A methionine on a loop of the target stood out at this binding site, its flexible, hydrophobic side chain surrounded by residues of a 72-residue minibinder. The target was DNA-3-methyladenine glycosylase II from Rhizobium, possibly a single domain of this DNA repair enzyme.

Target sequence: MQPIRDGADIERAVADILRIDPEFARVIDHAGPIPLRHTQAGYRGLAAIIVSQMVSRASADAIWARLEELTGGVQPDVMLAHEVAALRGIGLSGAKEATLRRLAEACRDGLDLETTAYLTAEEAFSRLRAVKGIGPWTAEVYLLFAAGHPDVFPSGDVALQAAFAHAYGLEARPTEKEFRALANRWQPCRSIAARALWAYYARVLRRNGVPVA

Starting binder: MKKKMRRFKSLLFDLPPEMGFDYNAGSVDDTDPEDIEKSLREMIKETTNPKEKKILKEALKLFLEYKKEKEQ

Computed backbone of the complex, before any changes:
């Protein structure tokens, strides 16, 4: 499957998933336009995801701006050249600073973040998870939006769970384990399922104030 | 334990979308617990909206209970 990098790729992926699972039309028909939501691939893109973990958007934006100013460009060699104290001084927690440093080292030692969309979902995920501090959610989000991987499904995402339950008339959101098994039906196009469910969530549940729980 | 985490994520979903948690609530699984606690306390201090403050306080309570159980 081709990476998802532009609107034509979205259109092809929608056609592909409807061919695989025609019942997914119940999501597609109500999702409206599916945003590309493309972010930057590579070290800089993954670093932005790590910086954003469990802080408000305003806080993440402020930390990121200070990091960009300090480094002149968030890249592995530059990150490794700065002192731990300087990086923590701009607002990075110790854990986030350590993870960004380990990631920079991995990239210098041969981790190729730019080409992960061409690996199987399992191999791409495994390579990212090999970096201490990069967990399952971080790997999935990077693969989906930064790398444009065609076959990644973040089954633990509450918006996806809520959208699926609503679109399919379920009483409750599926658990992460249940949803992971369900999403296998959409291989090798699981990413467009996730993107469509997020668009469905935004248009149908968010705009109408439907409770998630 | 998994039940508390599902409830925690659901509470973050009730926050205004401009805060970013309708998208990023899953990052709790990948984030250092001390970072999470600090962030929740900061947001509670900064918010002026009573409904948001109530959600954040409940989220912090659930998170602290979850943290304590993990430390056993």
């Amino acid at each position: 499957m081709q990476p998802i990098r532009d609107g034509a790729d979205i259109e092809r992926a929608v056609a592909d998933i409807l061919r695989i699972d025609p019942e997914f039309a119940r999501v597609i028909d109500h999702a409206g336009p599916i945003p590309l939501r493309h972010t930057q691939a590579g070290y800089r893109g993954l670093a932005a995801i790590i910086v954003s973990q469990m802080v408000s958007r305003a806080s993440a934006d402020a930390i990121w701006a200070r990091l960009e100013e300090l480094t002149g460009g968030v890249q592995p060699d530059v990150m490794l050249a700065h002192e731990v104290a300087a990086l923590r001084g701009i607002g990075l927690s110790g854990a986030k600073e350590a993870t960004l440093r380990r990631l920079a080292e991995a990239c210098r030692d041969g981790l190729d973040l730019e080409t992960t969309a061409y690996l199987t979902a399992e191999e791409a995920f495994s390579r990212l998870r090999a970096v201490k501090g990069i967990g399952p959610w971080t790997a999935e989000v990077y693969l989906l939006f930064a790398a444009g991987h065609p076959d990644v499904f973040p089954s633990g995402d509450v918006a996806l769970q809520a959208a699926f339950a609503h679109a399919y008339g379920l009483e409750a959101r599926p658990t992460e384990k249940e949803f992971r098994a369900l999403a296998n039906r959409w291989q090798p196009c699981r990413s467009i399922a996730a993107r469509a469910l997020w668009a469905y969530y935004a248009r149908v549940l968010r705009r109408n104030g439907v409770p998630v729980a | 334990m998994k039940k508390k985490m599902r409830r925690f994520k659901s509470l973050l979903f009730d926050l205004p979308p401009e805060m970013g948690f309708d998208y990023n609530a899953g990052s709790v699984d990948d984030t250092d617990p001390e970072d999470i606690e600090k962030s929740l306390r900061e947001m509670i201090k900064e918010t002026t909206n009573p409904k948001e403050k109530k959600i954040l306080k409940e989220a912090l309570k659930l998170f602290l209970e979850y943290k304590k159980e993990k430390e056993q």

All structures and changes in binding described here were computed, and none was measured. Each design introduced binder mutations into the baseline, the best design up to that point.

## Design 1

P17E, M19F and G26R changed a proline resting on target Arg206, a methionine whose backbone bonded to target Arg57, and a glycine grazing target Trp137. Predicted affinity decreased. Arg26 formed salt bridges with target Glu140 and Asp157, and Glu17 bonded through its backbone to Arg57. However, Phe19 lost that backbone link and binder Phe8 left the central methionine, Met54, losses that may have outweighed the gains.

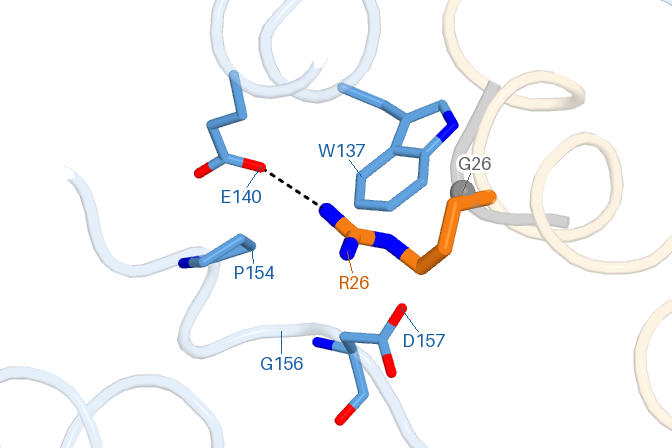
G26R near Trp137, Glu140 and Asp157, with the old side chain gray, the new one orange and target residues blue. Dashes in these pictures mark polar contacts in a single prediction; the text goes by what most predictions agree on, which may be fewer bonds.

## Design 2

F13V, G26R and S27G altered Phe13, which packed against target Val158, Ala159 and Tyr201; the nearly idle Gly26; and Ser27, which hydrogen-bonded to the target's Met54 backbone. The design came out behind in the prediction. Valine kept the phenylalanine's partners, but Arg26 found no salt bridge and Gly27 lacked the bonding hydroxyl, perhaps leaving that loss uncompensated.

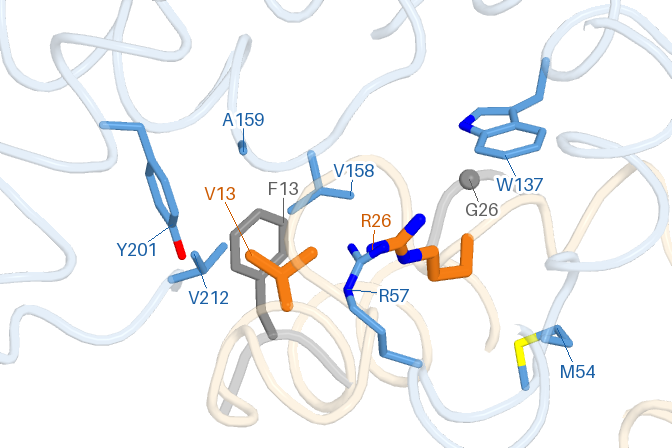
F13V and G26R with target Trp137, Val158, Ala159 and Tyr201.

## Design 3

S10H, L15E and D30E replaced a serine brushing target Arg173, a leucine backbone-bonded to target Arg206, and an aspartate bonded to target Trp137 and Thr138. The design was predicted to bind much more weakly. Glu30 retained its hydrogen bonds, but His10 and Glu15 made no lasting contact. The binder shifted, pulling Phe8 and Leu12 off Met54, which probably cost hydrophobic burial.

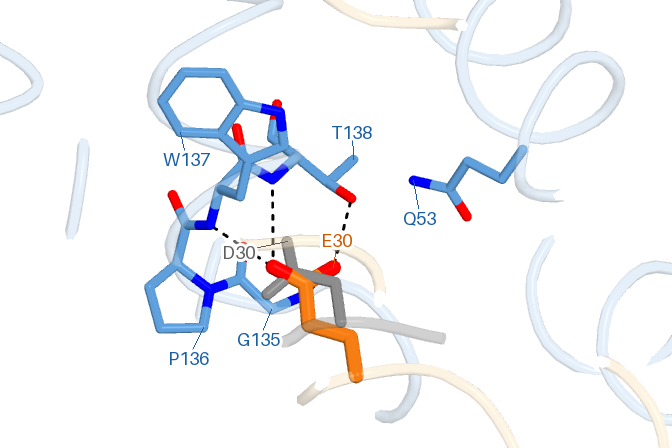
D30E beside target Gly135, Pro136, Trp137 and Thr138.

## Design 4

F13H, G26D and D32N involved Phe13 in its hydrophobic patch, Gly26 near target Trp137, and Asp32 against target Ala95. A weaker binder was expected. Asn32 stayed in place, whereas the more polar His13 kept only target Val158. Asp26 bonded to the Val158 backbone but sat close to target Asp157, where like charges probably repelled.

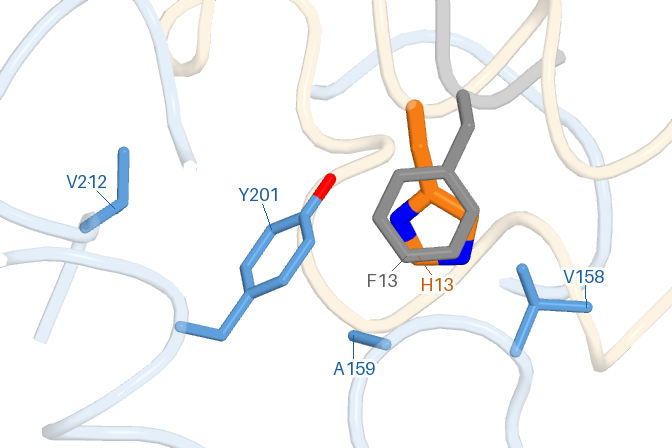
F13H with target Val158, Ala159 and Tyr201.

## Design 5

F13W enlarged the ring against target Tyr201, E18H changed a residue skimming target Arg57, and F21A removed a ring lying across target Met54, Val55 and Ser56. Predicted affinity fell. In a shifted pose, Trp13 left Tyr201 for target Asp157 and Ala159, and His18 took over the Arg57 backbone bond. Ala21 was apparently too short to reach the target.

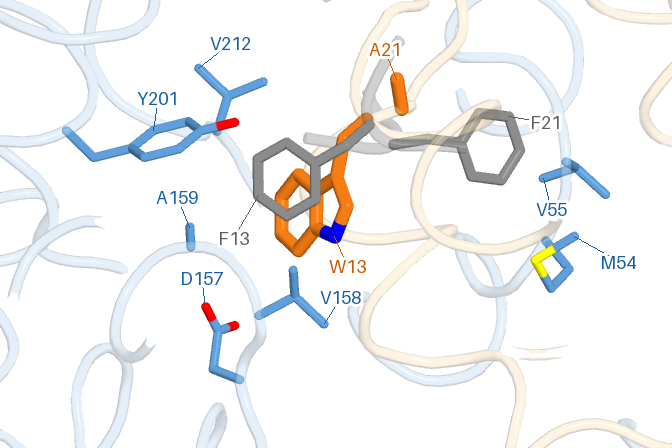
F13W and F21A with target Met54, Val55, Asp157, Ala159 and Tyr201.

## Design 6

P17Y and M19L changed the loop residues contacting target Arg206 and Arg57, while K70E reversed a charge away from the interface. This design came out behind in the prediction. Tyr17 only grazed Arg206, Leu19 lost contact, and binder Phe8 and Phe21 left Met54. The altered loop may have positioned its neighbors less well.

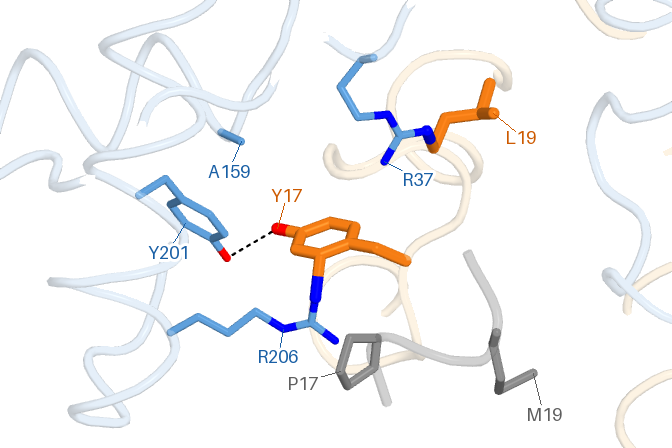
P17Y and M19L with target Arg37, Tyr201 and Arg206.

## Design 7

R6V, P17G and E18Y replaced an arginine bonded to the backbone of target Arg173 and Pro174, the proline on Arg206, and the glutamate near Arg57. Predicted affinity decreased sharply. Val6 packed on target Val158 and Arg173, and Tyr18 on target Ser56, but the binder moved and its Phe8 and Phe21 again left Met54. Exchanging rigid proline for glycine may have loosened the loop.

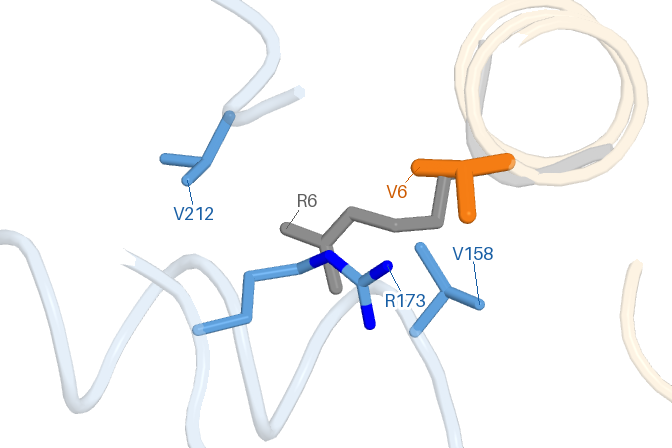
R6V with target Val158, Arg173 and Val212, the old binder overlaid on the new pose.

## Design 8

D32E, I36N and K68E changed the aspartate on target Ala95, an isoleucine on Met54, and a lysine with no stable target contact. The design was predicted to bind more tightly, and all three mutations entered the baseline. Glu32 scarcely touched Ala95, Asn36 still packed on Met54, and Glu68 stayed clear. Binder Leu40 now joined the packing around Met54, a plausible benefit that could not be assigned to one mutation.

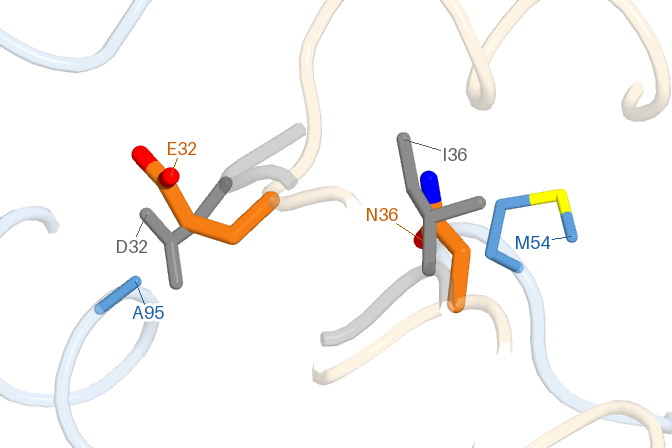
I36N and D32E with target Met54 and Ala95.

## Design 9

F8G removed a ring from Met54, while M19L and G20D altered loop residues respectively bonded to and brushing target Arg57. A much weaker binder was expected, and no reliable pose emerged. Without trustworthy contacts the cause remained uncertain, although glycine both removes packing surface and tends to destabilize a helix.

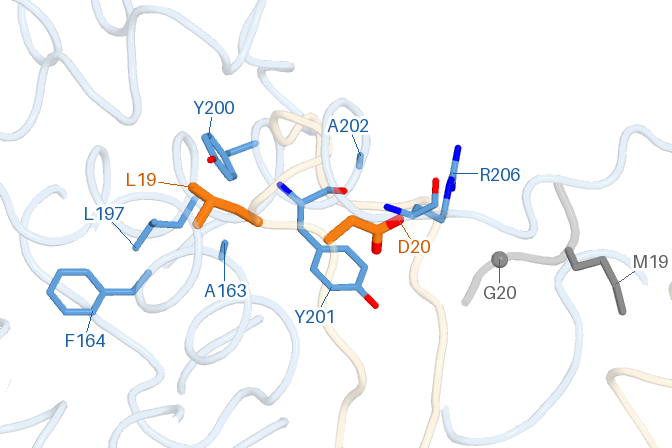
M19L and G20D near target Tyr201 and Arg206, the variant overlaid on the earlier design's pose.

## Design 10

D14F, E32Y and D35N removed three negative charges. Asp14 had hydrogen-bonded to target Tyr201, while Glu32 and Asp35 had lightly touched target Ala95. The design came out far behind in the prediction, with its placement uncertain. Phenylalanine could not have supplied the same hydrogen bond, but any of the mutations might have contributed.

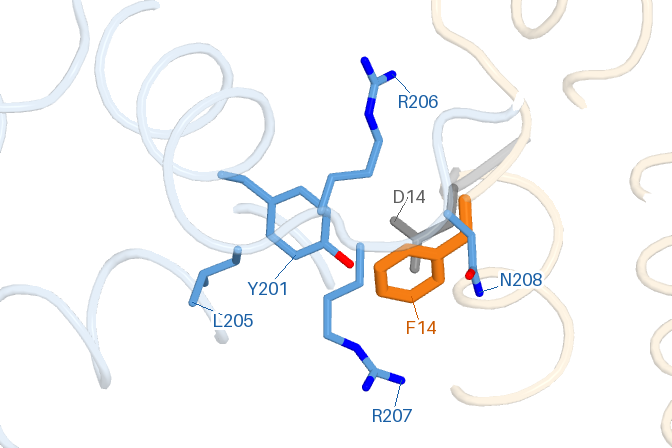
D14F near target Tyr201 and Arg206, the variant overlaid on the earlier design's pose.

## Design 11

F8I, E18T and F21P replaced both phenylalanines on Met54 and the glutamate beside target Arg57. Predicted affinity dropped steeply. Ile8 and Thr18 made no persistent contact, and Pro21 packed on Arg57 instead of Met54. The smaller side chains apparently could not cover the methionine as the rings had.

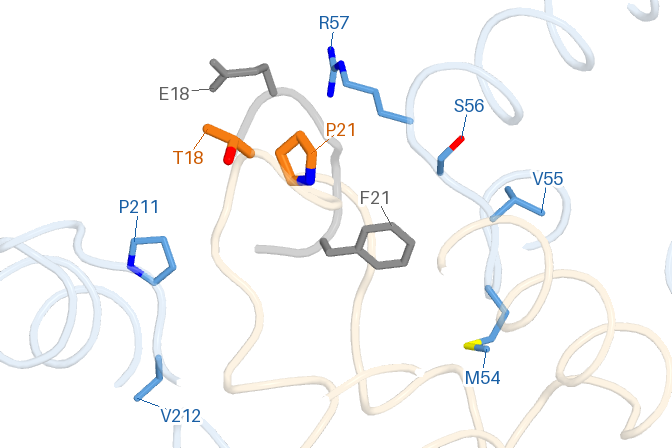
F21P and E18T with target Met54, Val55, Ser56 and Arg57.

## Design 12

F8V and L40E changed two residues packed on Met54, and D22N neutralized the salt-bridge partner of target Arg37. The design was predicted to bind far more weakly and could not be placed reliably. A shorter side chain and a new charge beside the hydrophobic methionine were plausible liabilities, as was the lost ion pair.

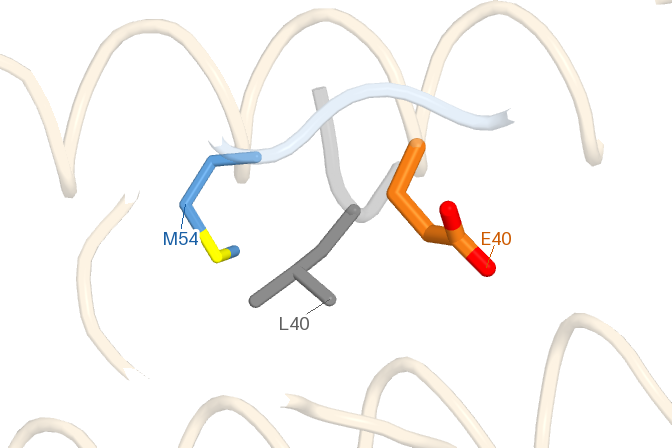
L40E beside target Met54, the variant overlaid on the earlier design's pose.

## Design 13

F13V, M19F and S27G changed the ring now against target Ala159, Trp198 and Tyr201, along with residues bonded to the target backbone at Arg57 and Met54. Predicted affinity was essentially unchanged, and the baseline stood. Val13 packed on target Val158 and Tyr201. Both hydrogen bonds disappeared and binder Phe8 left Met54, but binder Pro17 bonded to Arg57 and Tyr23 reached Trp198, possibly compensating.

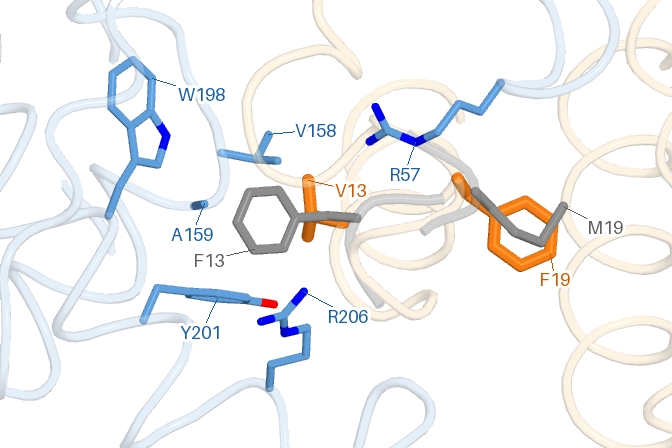
F13V and M19F with target Arg57, Val158, Trp198 and Tyr201.

## Design 14

F13V, G26R and S39A altered that same ring, the glycine grazing target Trp137, and a serine bonded to the Met54 backbone. Predicted affinity increased, and this design became the baseline. Val13 kept Tyr201, binder Tyr23 reached Trp198, and Ala39 only brushed the target. Arg26 lay along target Trp137, Gly156 and Asp157 and formed a salt bridge with Glu140. Its charge suited this acidic patch, although Designs 1 and 2 suggested that any benefit depended on the accompanying residues.

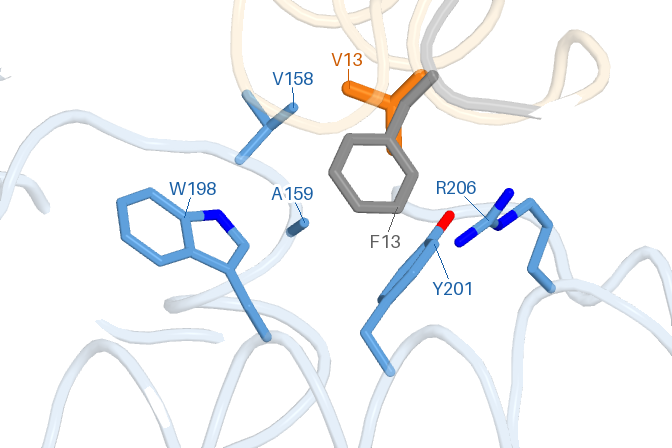
F13V with target Val158, Ala159, Trp198 and Tyr201.

## Design 15

S10N, P17I and A25I replaced residues resting on target Val212, resting on target Arg206, and skimming Met54, respectively. A far weaker binder was expected. Asn10 bonded to target Arg173, Ile17 moved to target Ala202, and Ile25 packed on Met54. The pose shifted, and binder Lys9 and Leu12 lost their packing, suggesting that the bulkier residues fitted only at the first helix's expense.

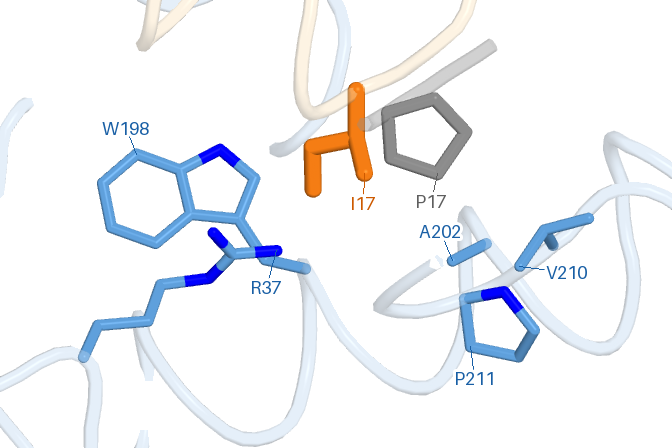
P17I with target Arg37, Trp198 and Ala202, the old binder overlaid on the new pose.

## Design 16

S10N, P16D and S27G changed the serine on target Val212, a proline near target Arg206, and the serine bonded to Met54. The design came out far behind in the prediction. Asn10 bonded to the Val212 backbone and Asp16 through its backbone to Arg206, while Gly27 made only glancing contacts. The binder shifted and its Leu12 left Met54, a loss the new polar contacts apparently did not repay.

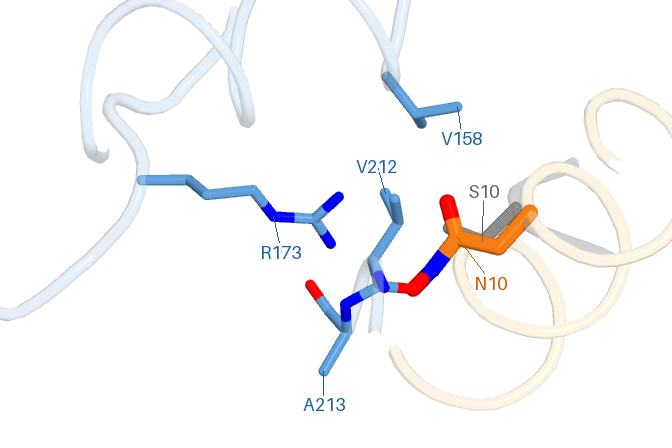
S10N with target Val158, Arg173 and Val212.

## What the predictions favored

Design 14 was the best overall. It carried F13V, G26R, D32E, I36N, S39A and K68E, and was predicted to bind more tightly than the starting binder, with a confidently modelled interface.

Final binder: MKKKMRRFKSLLVDLPPEMGFDYNARSVDDTEPEDNEKALREMIKETTNPKEKKILKEALKLFLEYKEEKEQ

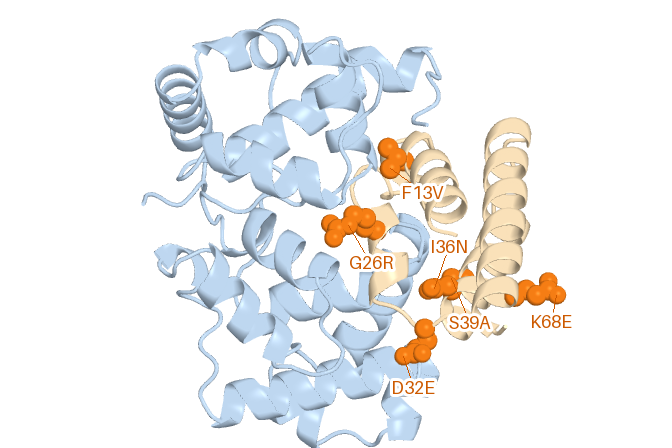
The final complex, with the target pale blue, the binder pale orange and side chains that differ from the start as orange spheres.

Because mutations came in groups, individual preferences remained inferences. Above all, the predictions favored hydrophobic cover for target Met54, supplied by binder Phe8, Leu12, Phe21, Val28 and Leu40, with polar Asn36 tolerated alongside. Valine sufficed at binder position 13 against target Tyr201.

Around this core, the favored design paired binder Arg26 with target Glu140 and binder Asp22 with target Arg37. Binder Asp14, Ser27 and Asp30 provided hydrogen bonds to target Tyr201, Met54 and Thr138, respectively, and binder Tyr23 packed against target Trp198.

The predictions disfavored designs that shrank binder Phe8 or Phe21, replaced Pro17, enlarged Ser10, or placed an acidic side chain at position 40 beside Met54 or at position 26 beside target Asp157. They favored adding contacts while leaving the binder seated around the methionine.